Target, a T9SS type A sorting domain-containing protein from Flavobacteriaceae: MSKMWYITTVDGFKYYSEVDVAIKPSVLYAISPNPAINQITVSYKLNEVGSAYLMILGSYGTTNDSNNYVLDLNSTETTIDISNYPNGFYTVALICNGQIIDAKNLVKQ

Starting nanobody, numbered sequentially along the chain: DVQLQASGGGSVQAGGSLRLSCVASQNIDSFQYMGWYRQVPGSQRERVALIYSESSLYAGSVEGRFTISRDNAKNSIYLQMNNLKPEDSAVYYCRAIGSGSYWGQGTQVTVSS

Predicted structure:
């Protein structure tokens, strides 16, 4: 039986994922600070996944606007240096077992 | 080099539907992700949808109306656009990210009231 998880951001970007509900889903809790200048801390809960990473993707399709960060499967947060990111809007997506589970908006200043 | 060919644009009345296609010159399994962007003259090109493996993400403005899909056998991605609105009028571009960033030529979508 499938259950779709809806992902809503405060800036009007919404993301949709379909996840089999036989497994408790992982959760993307927060990005702090937001807006951010130099670094962010991303908090999450990983529930029985074989692989996990964050994908940070720019909204405008500029060069180098896609970055992946492999997560320690036992961690509940990670800190990412974004000082070299162009200013603008980004999506931070939690990817588990090759699927997007959740996402949140990031503003880089 | 990778070539992406977008097609399927056209003119429709508001509430109508269109299906965009993007055919790649090589096997799309090699790309990290693919997606659709759109641009209105005088504005930045902005992401509308992306597909990553079997997962999809959409801009909030197209929520529930657009569906991105992939057919690996045809080296293609698609954008099914339903309940079209005048504000959806734009040039639509497909994009692939892999060893580099590749863009297709645009296809015009025009939605009239």
């Amino acid at each position: 039986m499938s259950k779709m998880w809806y992902i809503t951001t405060v800036d009007g970007f919404k993301y949709y994922s379909e996840v089999d509900v036989a497994i408790k889903p992982s959760v993307l809790y927060a990005i702090s600070p937001n807006p951010a200048i130099n670094q962010i801390t991303v908090s999450y809960k990983l529930n029985e996944v074989g692989s996990a990473y964050l994908m940070i993707l720019g909204s405008y399709g500029t060069t180098n606007d896609s970055n992946n960060y492999v997560l320690d499967l036992n961690s509940t947060e990670t800190t990412i240096d974004i000082s070299n990111y162009p200013n603008g809007f980004y999506t931070v997506a939690l990817i588990c077992n090759g699927q997007i589970i959740d996402a949140k908006n990031l503003v880089k200043q | 080099d990778v070539q992406l060919q977008a097609s399927g644009g056209g003119s429709v009345q508001a509430g109508g539907s269109l299906r965009l296609s993007c055919v790649a010159s090589q096997n799309i399994d090699s790309f990290q992700y693919m997606g659709w962007y759109r641009q209105v003259p005088g504005s930045q090109r902005e992401r509308v949808a992306l597909i990553y493996s079997e997962s999809s993400l959409y801009a909030g403005s197209v929520e529930g109306r657009f569906t991105i899909s992939r057919d690996n056998a045809k080296n293609s991605i698609y954008l099914q656009m339903n309940n079209l609105k005048p504000e959806d009028s734009a040039v639509y571009y497909c994009r692939a990210i892999g060893s580099g960033s590749y863009w297709g030529q645009g296809t015009q979508v025009t939605v009239s009231s």

All structures and binding outcomes here were predicted from models of the complex, and none was measured.

## Mutant 1: Y52P, Y58G, A59F

With Y52P, Y58G and A59F applied to CDR2, predicted binding went down sharply. Binder Y52 had hydrogen-bonded to target Y53 and packed against target M55, I95 and I100. Binder Y58 had rested on target Y16, while A59 only grazed target F13. The mutant could not be placed reliably. Losing the aromatic rings or distorting the backbone with proline could have been responsible, but the effects were not separable.

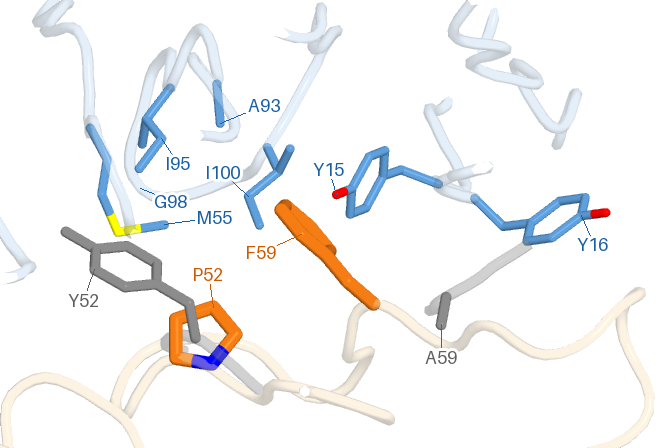
A59F and Y52P overlaid on the earlier pose near target Y15, Y16, M55, I95 and I100, with old side chains gray, new ones orange and target residues blue. Throughout, dashed lines are the polar contacts of just the one model drawn; only those that persist from model to model count as bonds in the text.

## Mutant 2: S56E

Honestly, the S56E mutant looked like a step backward in the predictions. This CDR2 serine had only brushed target Y16, and the glutamate gave no dependable pose. So faint a contact did not explain the decline.

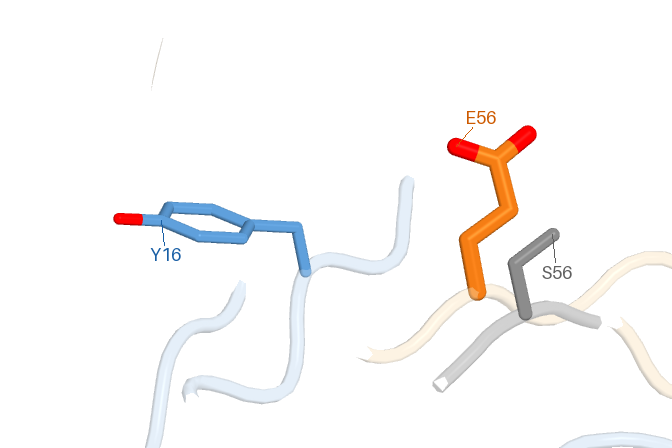
S56E beside target Y16.

## Mutant 3: S55Q, S56Y, Y58M

Against the parent sequence, S55Q, S56Y and Y58M were predicted to leave binding about unchanged. Binder Q55 kept the serine's hydrogen bond to the backbone of target I100. Binder Y56 and M58 made backbone hydrogen bonds with target Y16 and K14, respectively, and Y56 also bonded to target E18. Lost packing on target Y60 and L57 may have offset these gains. The parent sequence was kept.

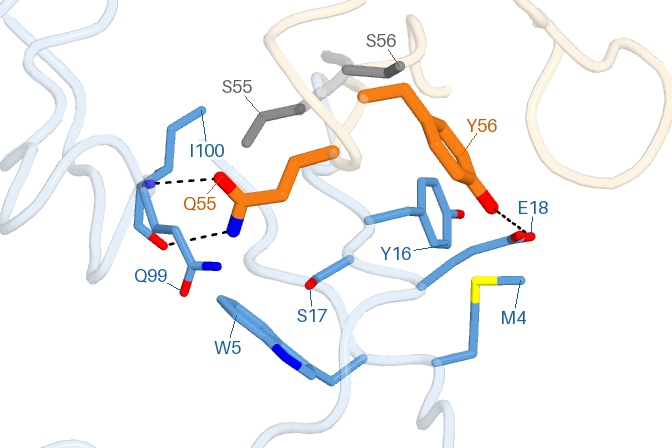
S55Q and S56Y near target Y16, S17, E18 and I100.

## Mutant 4: R95K

When R95K was introduced into CDR3, the modeled complex was essentially no different. Lysine preserved the arginine's salt bridge to target D65, suggesting that either positive side chain could serve. The parent sequence retained R95.

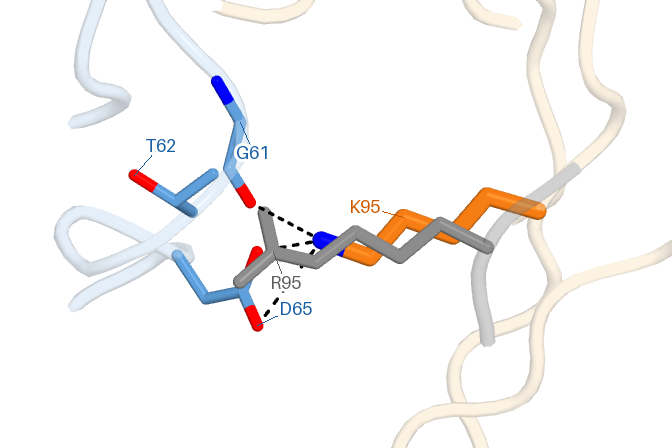
R95K near target G61, T62 and D65.

## Mutant 5: Q32M, S53Q, S55M

Once Q32M, S53Q and S55M were introduced, predicted binding to the target weakened greatly. Binder Q32, in CDR1, had lightly touched target S66 and N68, and binder S53 had skimmed target G98. No reliable pose emerged. Methionine could not reproduce the polar side chain of S55 beside target I100, a possible cause that this mutant did not isolate.

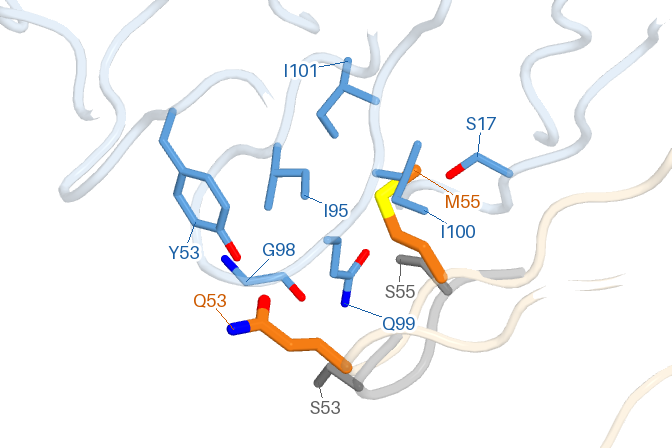
S55M and S53Q overlaid on the earlier pose near target G98, Q99 and I100.

## Mutant 6: Q32E, L50M, S55V

Putting Q32E, L50M and S55V into the binder made predicted affinity fall steeply, and the placement became uncertain. Binder L50, in CDR2, had packed against target L57. Altered packing there, the new charge at 32 or the loss of the S55 hydroxyl could each have contributed.

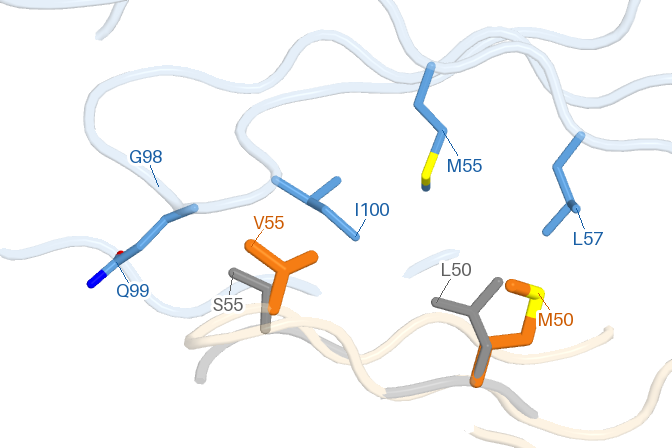
S55V and L50M overlaid on the earlier pose near target M55, L57 and I100.

## Mutant 7: R95G

With R95G applied, predicted binding went down. Glycine had no side chain to pair with target D65, and the model found no convincing pose. Together with the tolerated lysine, this suggested that the positive charge helped anchor the binder.

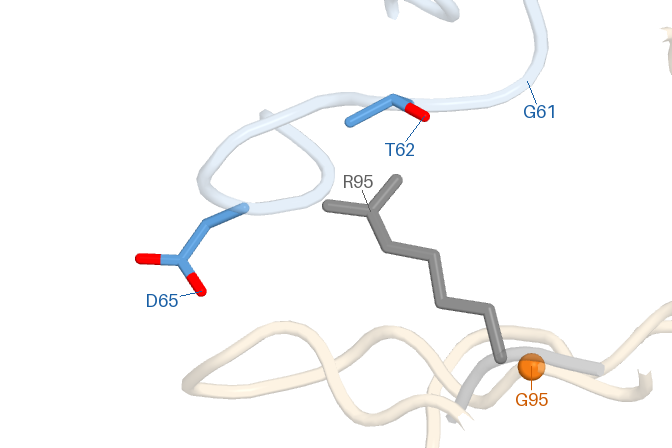
R95G near target G61, T62 and D65.

## Mutant 8: S55Y

The S55Y mutant looked like a large step backward in the modeling, with no trustworthy pose. Serine had fitted against target I100 and bonded to its backbone. A flexible glutamine had kept that bond in mutant 3, so the bulky, rigid ring was probably a poor fit.

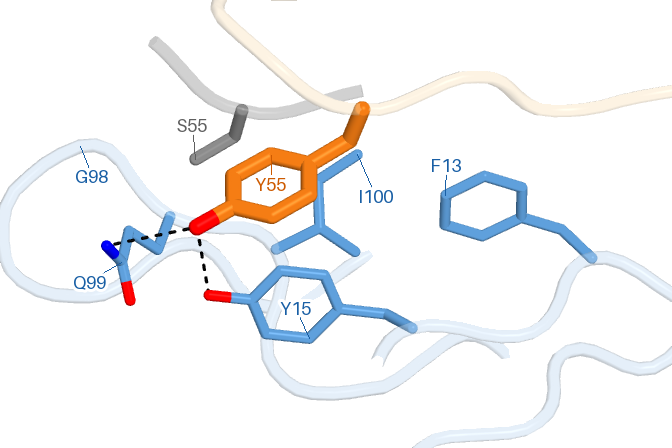
S55Y near target Y15, Q99 and I100.

## Mutant 9: L57Q

Against the parent sequence, L57Q was predicted to make a far poorer binder. This CDR2 leucine had packed against target Y15 and I100, and the mutant could not be positioned with confidence. A polar amide likely suited that hydrophobic surface badly.

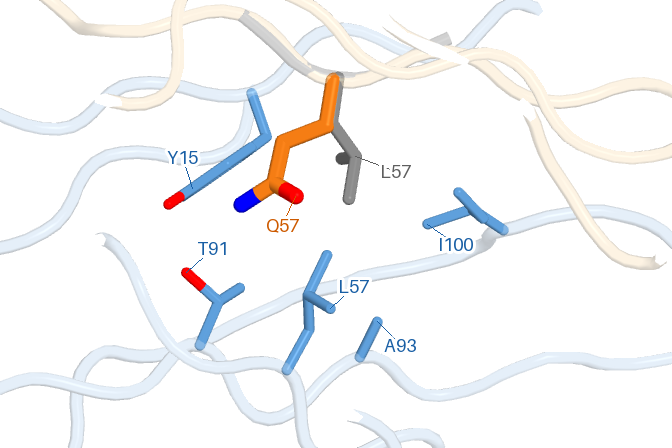
L57Q overlaid on the earlier pose near target Y15, T91, A93 and I100.

## Mutant 10: I97V

When I97V was introduced into CDR3, the predicted complex was tighter. Neither residue made steady contact with the target, so the effect was presumably indirect. The pose shifted: binder Y33 gained a hydrogen bond to target D65, binder Y52 reached target G98, and binder E63 lost its salt bridge to target K14. This mutant became the parent sequence.

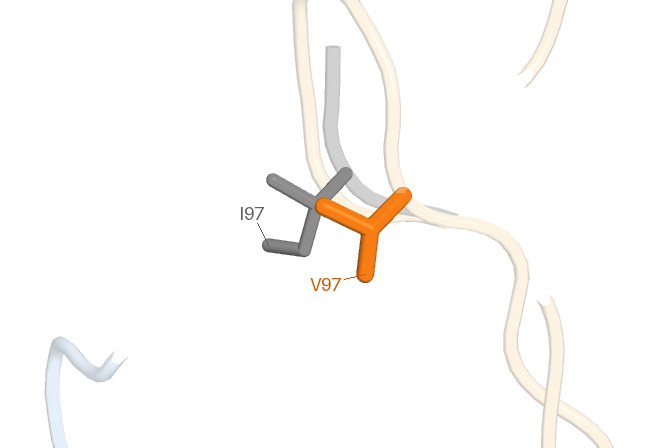
I97V, with no target residue close enough to be drawn.

## Mutant 11: Y33F

After Y33F was introduced into CDR1, predicted binding weakened greatly. Phenylalanine still packed on target L57 and added target M55, but it lacked the hydrogen bond to target D65, and the binder adopted a different pose. The tyrosine hydroxyl apparently helped set the orientation.

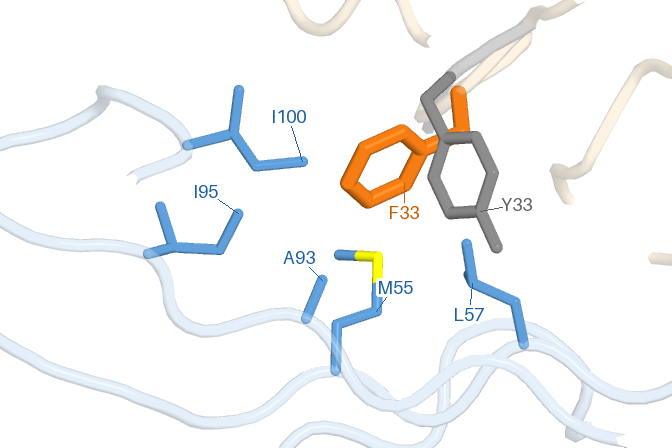
Y33F near target M55, L57 and I95, with the old binder overlaid on the new pose.

## Mutant 12: Y52M

When Y52M was put into the binder, predicted affinity fell. Methionine kept contact with target M55, I95 and G98 but lost the hydrogen bond to target Y53 and the packing on target I100. The pose also changed, suggesting that this parent sequence relied on the tyrosine for its seating.

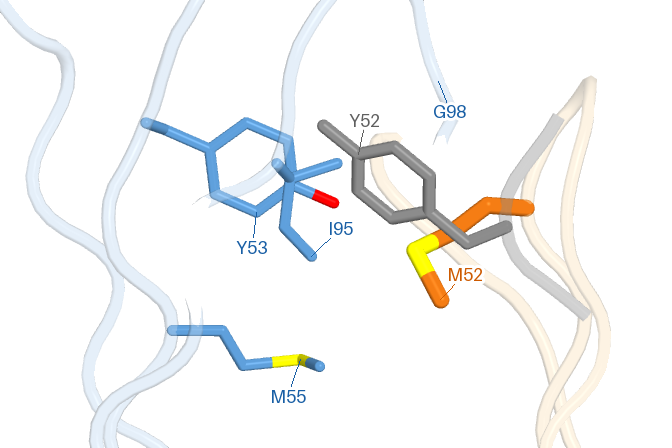
Y52M near target Y53, M55, I95 and G98, with the old binder overlaid on the new pose.

## Mutant 13: L50I, S55Y, L57A

With L50I, S55Y and L57A applied, predicted binding dropped sharply, and no credible pose remained. In the parent sequence, binder L50 lay against target L57, binder S55 bonded to target Q99 and I100, and binder L57 packed on target I100. S55Y had been damaging alone, and changing the leucines did not rescue it.

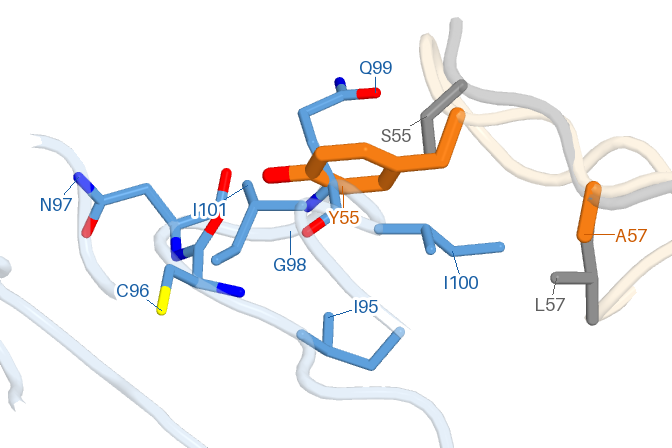
S55Y and L57A overlaid on the earlier pose near target I95, G98, Q99 and I100.

## Mutant 14: Q32E, S53N, V97T

Honestly, the Q32E, S53N and V97T mutant looked like an improvement in the predictions. Where glutamine had made only glancing contact, binder E32 packed on target M55 and hydrogen-bonded to target N68. Binder N53 traded the serine's bond to target Q99 for one to the backbone of target G98, while T97 made no steady contact. As the pose shifted, binder E54 bonded to target Q99 and binder Y33 exchanged its bond to target D65 for packing on target S66. A better polar fit was plausible, though no single substitution could be credited. This became the parent sequence.

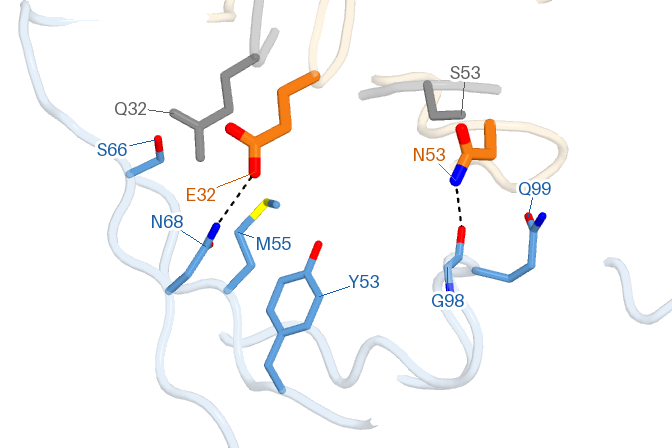
Q32E and S53N near target M55, N68, G98 and Q99.

## Mutant 15: Y52M

Against the new parent sequence, Y52M was predicted to make a better binder. This time methionine kept all the tyrosine's packing, on target M55, I95, G98 and I100. Its lost hydrogen bond to target Y53 was replaced by one from binder E32, which may explain the contrast with mutant 12. Framework R45 also regained a backbone bond with target G61, although binder Y33 lost some packing. The substitution was carried forward.

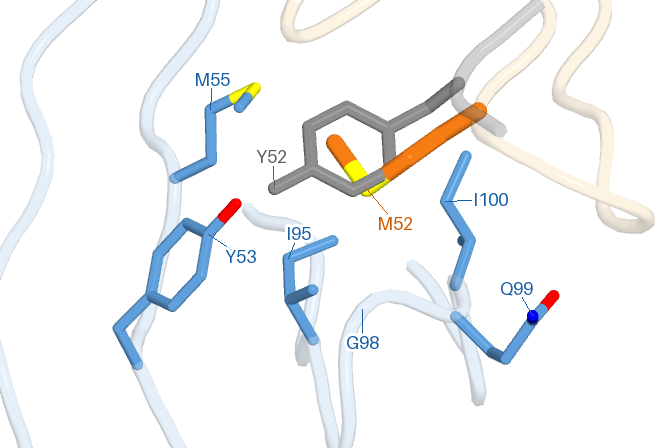
Y52M near target Y53, M55, I95, G98 and I100.

## Mutant 16: S55Y, S56G, R95Y

When S55Y, S56G and R95Y were introduced, the predicted complex was far weaker, with no well-defined pose. Binder S56 had only grazed target I100, but S55 had bonded to target Q99 and I100, and R95 had paired with target D65. Earlier single substitutions made the changes at 55 and 95 the likelier causes.

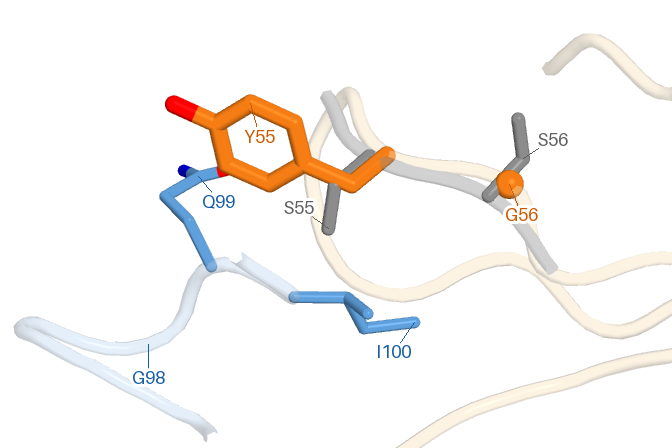
S55Y and S56G overlaid on the earlier pose near target G98, Q99 and I100.

## Mutant 17: S30T, M52L, G100R

Once S30T, M52L and G100R were introduced, predicted binding weakened greatly. Binder positions 30 (CDR1) and 100 (CDR3) made no steady contact before or after, while the branched L52 lost methionine's packing on target M55. The pose shifted, with binder Y33, Y37 and R47 engaging target D65 as framework contacts with target Y60 and G61 were lost. The new polar contacts apparently did not compensate, and the responsible substitution remained unclear.

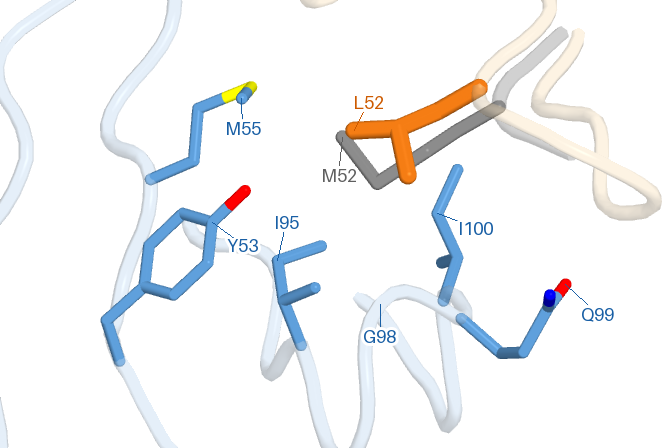
M52L near target M55, I95, G98 and I100.

## What the predictions favored

Mutant 15 was the best design, carrying Q32E, Y52M, S53N and I97T. It had a confidently modeled interface and was predicted to bind far better than the starting nanobody.

Final sequence: DVQLQASGGGSVQAGGSLRLSCVASQNIDSFEYMGWYRQVPGSQRERVALIMNESSLYAGSVEGRFTISRDNAKNSIYLQMNNLKPEDSAVYYCRATGSGSYWGQGTQVTVSS

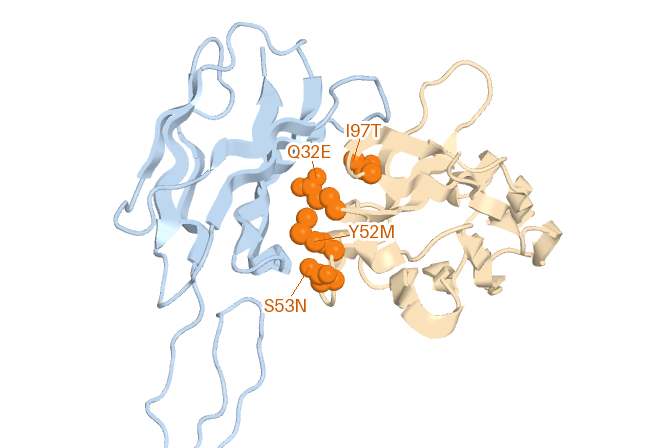
The whole final complex, with the target pale blue, the binder pale orange and side chains that differ from the start as orange spheres.

The predictions favored hydrophobic packing bordered by polar contacts. Binder position 52 covered target M55, I95 and I100, with methionine preferred only in the background containing E32, N53 and T97. There, binder E32 bonded to target Y53 and N68, while binder N53, E54 and S55 bonded along target G98 to I100.

The models also favored tyrosine at binder 33, leucine at 57 and a positive side chain at 95, facing target D65. Binder L50 packed on target L57, and framework Y37, Q44 to R47 and W103 held the target stretch from L57 to G61. These framework residues were never varied.

The predictions argued against tyrosine at binder 55, glutamate at 56, glutamine at 57, and removing the hydroxyl at 33 or the charge at 95. Nonpolar residues at 55 also fared poorly, though only in combinations.